The binder covered a mixed surface on PilM, a type IV pilus biogenesis protein from Paraburkholderia fungorum. A largely nonpolar patch, formed by a helix and a strand, lay next to a loop with exposed backbone and acidic side chains. All structures and binding changes described here came from computation, and none was measured.

Target sequence: MALFVFAMMSVALTLARHQASSSVPNVQVVNIASAAAQFLNYRSAVMAFMGANPTYTGTLSTSQLAPYNHGFSASFTSQYAAGNAISAISNGYEVTVYAALPVGTLETLLEQTGDDVSFGVSAGSTWTSKALEAGVVPTPQPLNTSLASAGDIVSVFESRN

Starting binder, a 63-residue minibinder: SSPEAFYYQVQLRMILKKIERRGVAALSEADREKIRMALANAGEDPEVRELLRRILAYLEAAA

The binder's first helix ran along this surface, with F6 and V10 against the patch around target M47 and F157, and M14 and K18 at the target's G114–S118 loop. Binder S28, in a loop, and K34, in the second helix, met the same target loop. Each candidate was made from the best design so far and compared with it.

## Candidate 1

With F6→L and R13→H, both in the first helix, computed binding went down sharply, and no reliable complex was predicted. F6 had rested against target M47, M50, G51 and S159, while R13 had lain along target E158 and R160. Leucine may have covered less of the patch and histidine may have lacked arginine's reach, but the effects could not be separated. Neither change was kept.

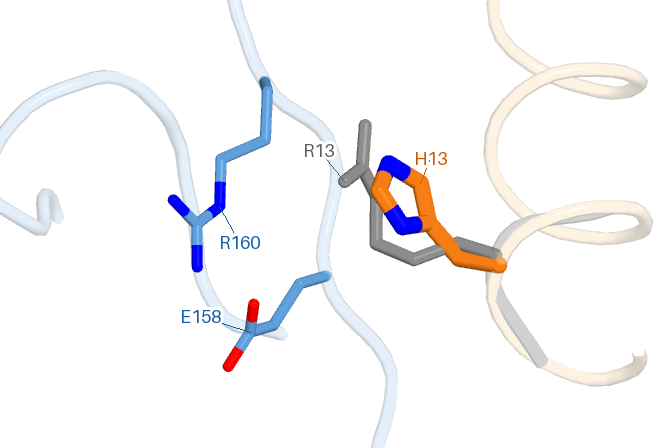
R13→H near target E158 and R160, overlaid on the earlier pose, with the old side chain gray, the new one orange and target residues blue. In every panel, a dashed line is a polar contact in that particular model; the description keeps to bonds found in a majority of the models.

## Candidate 2

Q9→N and V10→M sent computed binding far down. Binder Q9 had touched target S159 and hydrogen-bonded to the backbone of R160, and V10 had sat against target M47 and F157. The candidate could not be placed with confidence, so its contacts were unknown. Methionine may have been too long for the space valine filled, although the pairing left this untested. Both changes were dropped.

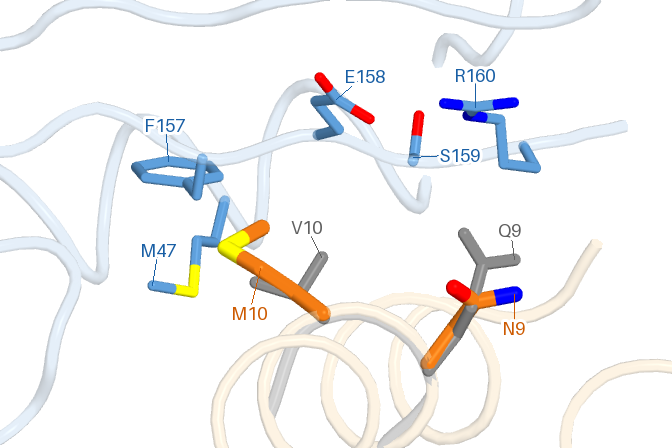
V10→M and Q9→N on the earlier pose, with target M47, F157, S159 and R160.

## Candidate 3

A30→I, in the second helix, made computed binding go up. Alanine had only grazed target T113 and G114, whereas isoleucine settled against both. The larger nonpolar side chain probably filled spare room where the target helix gave way to the loop. This candidate became the best design so far.

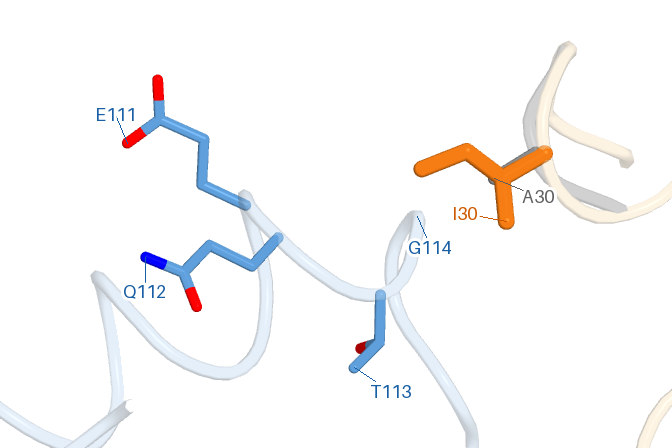
A30→I beside target T113 and G114.

## Candidate 4

M14→Y together with I30→Y brought a large drop in computed binding, leaving no dependable pose. Binder M14 had lain against target D116, V117 and S118, and I30 against target T113 and G114. A rigid aromatic ring may have been too bulky at either site. The design retained M14 and I30.

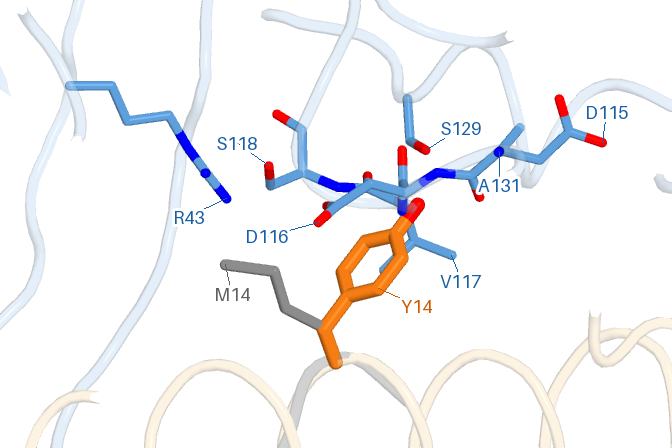
M14→Y superimposed on the earlier pose, near target D116, V117 and S118.

## Candidate 5

Q11→E, in the first helix, left computed binding essentially level. Glutamine had only brushed target R43, M47 and D116. Glutamate formed a salt bridge with R43 but also came near the negative charge of D116, so attraction and repulsion may have cancelled. The change was not adopted.

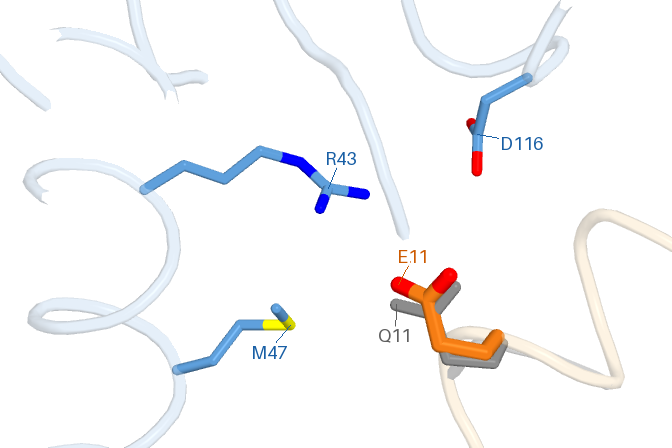
Q11→E among target R43, M47 and D116.

## Candidate 6

After S28→M, computed binding went down steeply, and the binder's placement became uncertain. This serine, in the loop before the binder's second helix, had touched target G114 and hydrogen-bonded to its backbone. Methionine has no hydroxyl and needs more room, so it plausibly spoiled a close polar fit. The loss belonged to this change alone, and serine stayed.

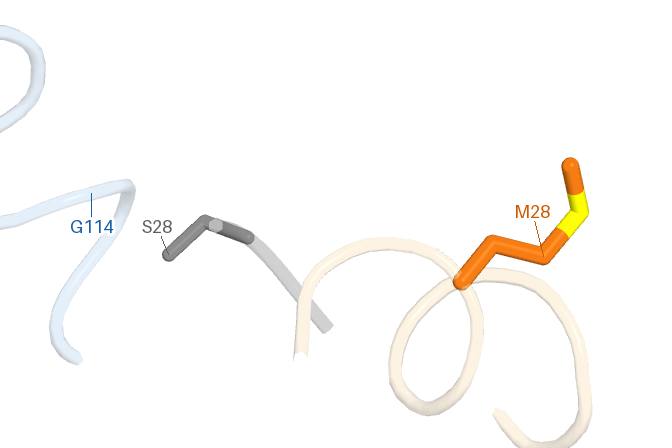
S28→M next to target G114, shown on the earlier pose.

## Candidate 7

The changes F6→E and V10→F drove computed binding well down, with no trustworthy complex. Both binder positions had faced the nonpolar patch around target M47. Glutamate would have brought a charge against methionines, and phenylalanine may have crowded target F157. Either could have accounted for the loss, and both were discarded.

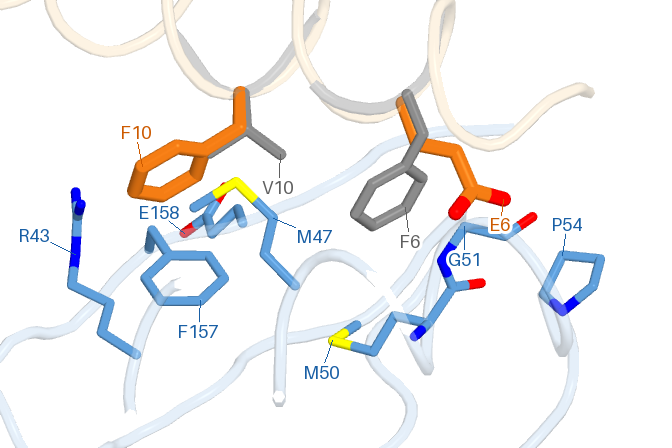
V10→F and F6→E overlaid on the earlier pose, with target M47, M50, G51 and F157.

## Candidate 8

With Q9→N and R21→H, computed binding went up. The shorter N9 kept the contact with target S159 and the hydrogen bond to the R160 backbone, but no longer leaned on R160. H21, late in the first helix, touched target L132 as arginine had.

Elsewhere, binder R13 gained a hydrogen bond to the R160 backbone and no longer sat close to that residue's positive charge. Binder E47 reached target N161, while binder K34 lost its salt bridge to target D116. A better arrangement around R160 may have explained the gain, though neither change was isolated. Both entered the best design so far, and the tolerance of N9 pointed to V10→M as the likelier problem in candidate 2.

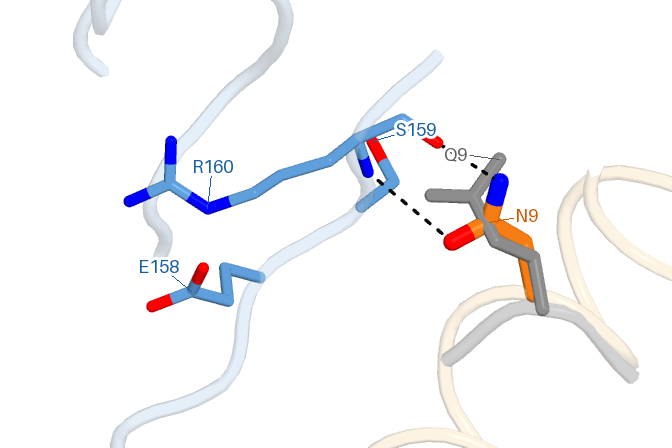
Q9→N alongside target E158, S159 and R160.

## Candidate 9

Q11→E combined with M14→N moved computed binding up. Binder E11 again formed a salt bridge with target R43 while lying near D116. N14 touched only target V117, where methionine had also reached D116 and S118, and binder K34 regained its salt bridge to D116.

Because Q11→E had been neutral in an earlier background, the gain may have come from M14→N or from the combination. A smaller polar side chain possibly suited this polar loop better. Both changes were carried into the best design so far.

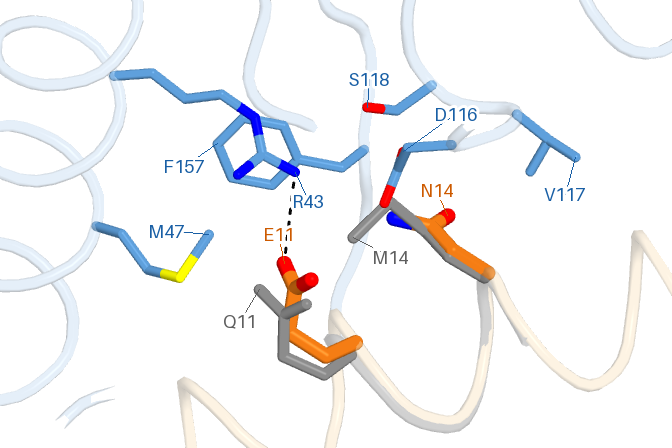
M14→N and Q11→E with target R43, D116, V117 and S118.

## Candidate 10

F6→Q and D31→N took computed binding down by a wide margin, and no pose could be trusted. Binder D31, in the second helix, had made only glancing contact with target G114, whereas F6 had covered target M47, M50, G51 and S159. Replacing the ring with a polar amide was therefore the more plausible cause. Neither change was retained.

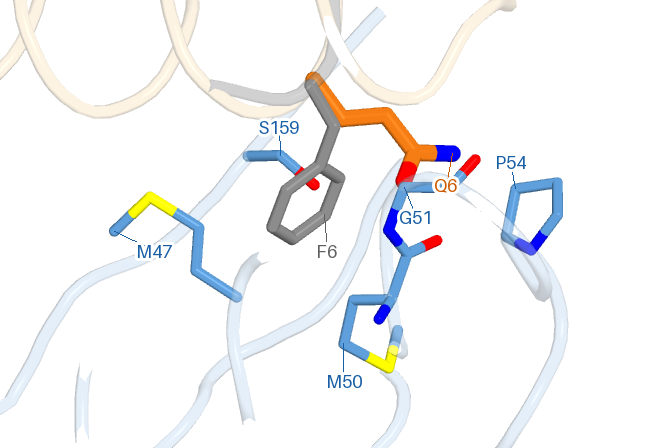
F6→Q placed on the earlier pose, near target M47, M50, G51 and S159.

## Candidate 11

Computed binding went down with R13→E and K34→R. Binder R34 preserved the salt bridge to target D116. E13, however, lost arginine's contacts with target E158 and R160, including the backbone hydrogen bond, and put a negative charge near E158.

Binder V10 also lost touch with target S159, and binder E47 with target R160. New contacts, from binder Y7 to target A48 and a salt bridge from binder K17 to target E158, did not compensate. The charge reversal seemed the likelier cause, and both changes were set aside.

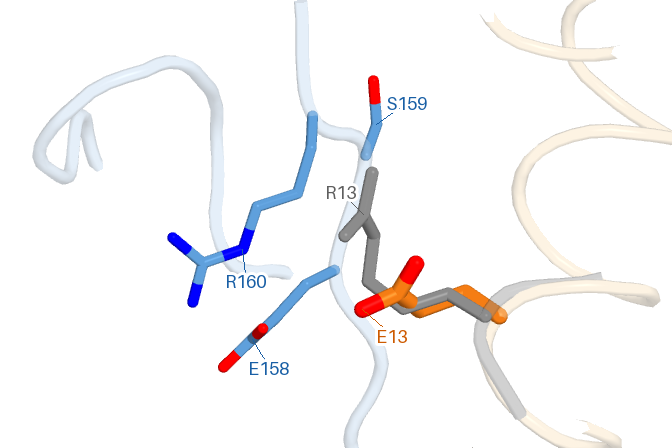
R13→E beside target E158, S159 and R160.

## Candidate 12

For V10→L and R22→H, computed binding fell a long way, and the predicted complex was unreliable. Binder V10 had nestled against target M47, F157 and S159, and R22 had hydrogen-bonded to the backbone of target A131. Leucine may have overfilled the first site, or histidine may have fallen short of the second. The candidate was not taken further.

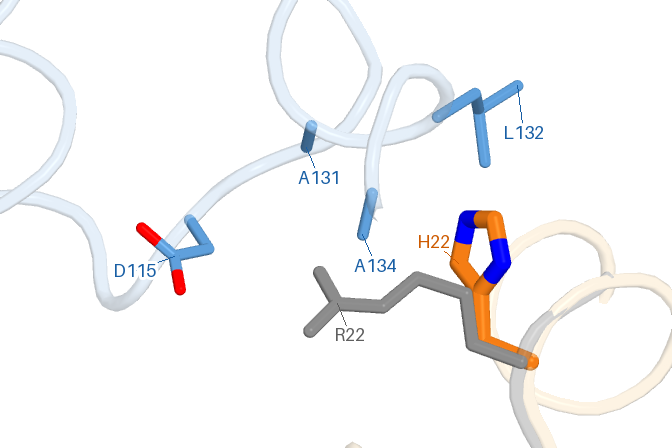
R22→H on the earlier pose, near target A131 and L132.

## Candidate 13

V10→F with N14→Y pushed computed binding far down, without a credible pose. The changes put aromatic rings on successive turns of the first helix, where valine had met the patch at target F157 and asparagine had met target V117. The extra bulk may have held the helix off the surface. Both smaller residues stayed.

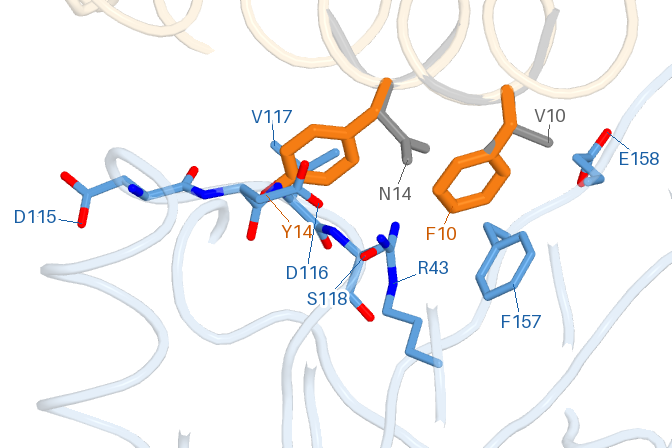
N14→Y and V10→F superimposed on the earlier pose, with target V117, S118 and F157.

## Candidate 14

F6→I and V10→S lowered computed binding. Binder I6 touched target G51 and Y93 but lost the ring's contacts with M47, M50 and S159. S10 hydrogen-bonded to the backbone of target E158 and gave up valine's contacts with M47, F157 and S159. Binder E47 also came away from target R160. The new hydrogen bond apparently could not repay the lost nonpolar contact, and the pair was dropped.

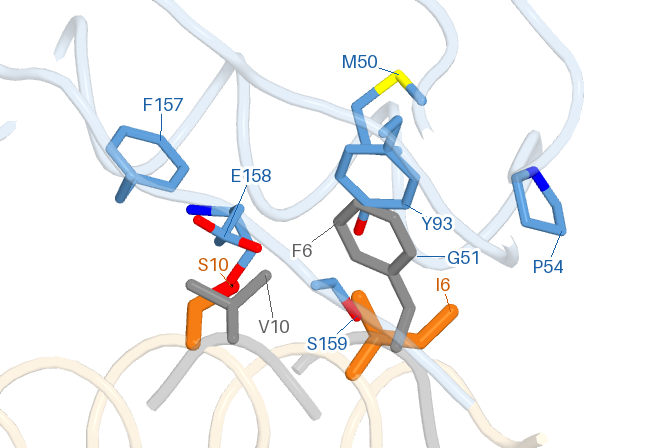
F6→I and V10→S with target M50, G51, Y93, F157 and E158.

## Candidate 15

N9→Q and K18→Q produced a steep fall in computed binding. Binder Q9 kept the hydrogen bond to the backbone of target R160. Q18 still touched target V117 but lost lysine's hydrogen bonds to the backbone of G114 and D115.

Binder Y7 gained contact with target L3, but binder V10 left target S159, S28 left target G114, and R13 lost its hydrogen bond to target R160. Since earlier designs had accommodated Q9, the loss of the lysine probably mattered more. Neither change was kept.

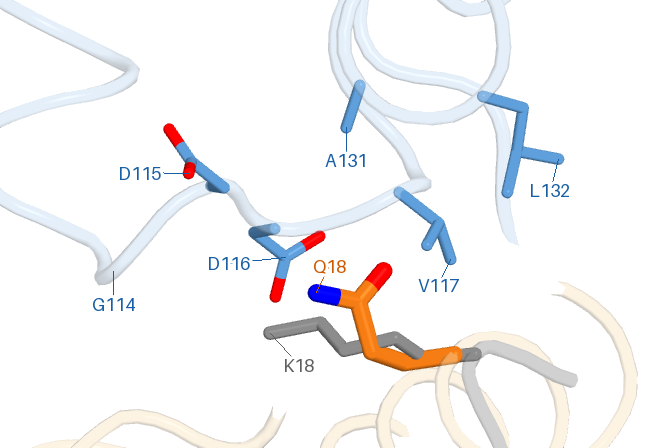
K18→Q near target G114, D115 and V117.

## Candidate 16

When N9→Q was paired with N14→Y, computed binding went down heavily, and the binder had no well-defined position. N9 had met target S159 and R160, and N14 had met target V117. Tyrosine at position 14 had accompanied large losses with other partners too, suggesting that the loop left no room for it. Both asparagines remained.

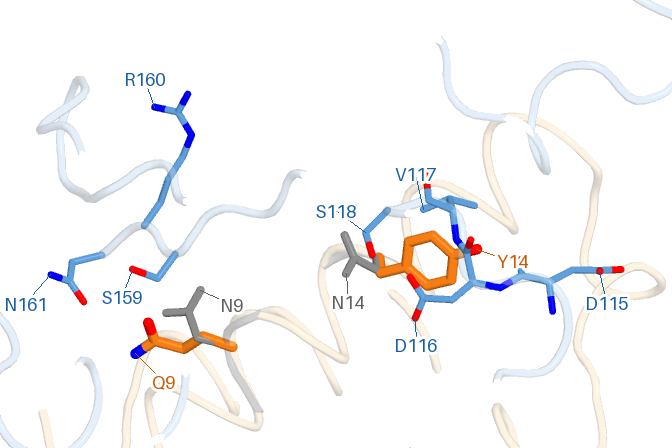
N14→Y and N9→Q overlaid on the earlier pose, with target V117, S159 and R160.

## Candidate 17

S2→G and P3→D, at the start of the first helix, left computed binding about where it was. Binder G2 skimmed target G51 as serine had. D3 kept proline's contact with G51 and added a hydrogen bond between the two backbones. That bond may have been too exposed to solvent to add much, and the changes were not adopted.

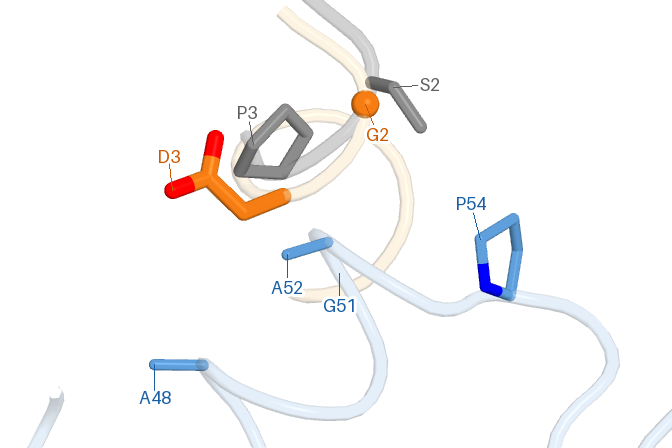
P3→D and S2→G near target G51 and A52.

## The resulting design

The best design overall was candidate 9, which carried Q9→N, Q11→E, M14→N, R21→H and A30→I. Its computed binding was far above that of the start, and its interface was predicted with confidence.

Final sequence: SSPEAFYYNVELRNILKKIEHRGVAALSEIDREKIRMALANAGEDPEVRELLRRILAYLEAAA

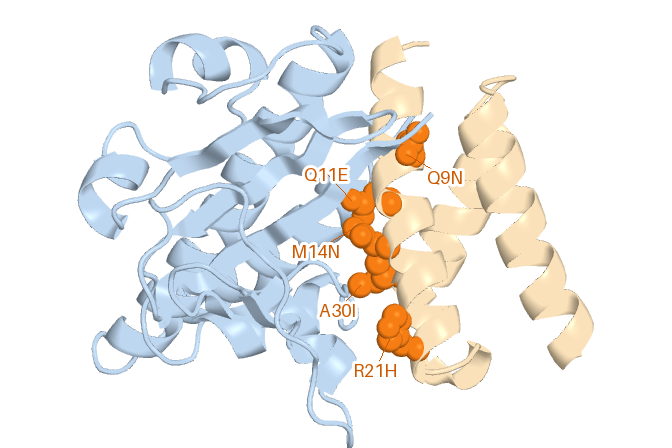
The whole final complex, with the target pale blue, the binder pale orange and side chains that differ from the start as orange spheres.

On the patch around target M47, M50 and F157, the predictions favored phenylalanine at binder position 6 and compact, nonpolar valine at position 10. Every candidate that replaced either lost computed binding, although always with another change present. Along target E158–R160, they favored asparagine at position 9 and arginine at position 13, both hydrogen-bonded to the backbone.

At the target's G114–S118 loop, the predictions favored a small polar residue at binder position 14, lysine at 18, serine at 28 and isoleucine at 30, with a positive side chain at 34 facing target D116. Binder E11 paired with target R43 but brought no computed gain alone, while binder H21 and R22 met target L132 and A131. The predictions argued against larger side chains at positions 10 and 28, tyrosine at 14, polar residues at 6, a negative charge at 13, and giving up hydrogen bonds to the loop's backbone.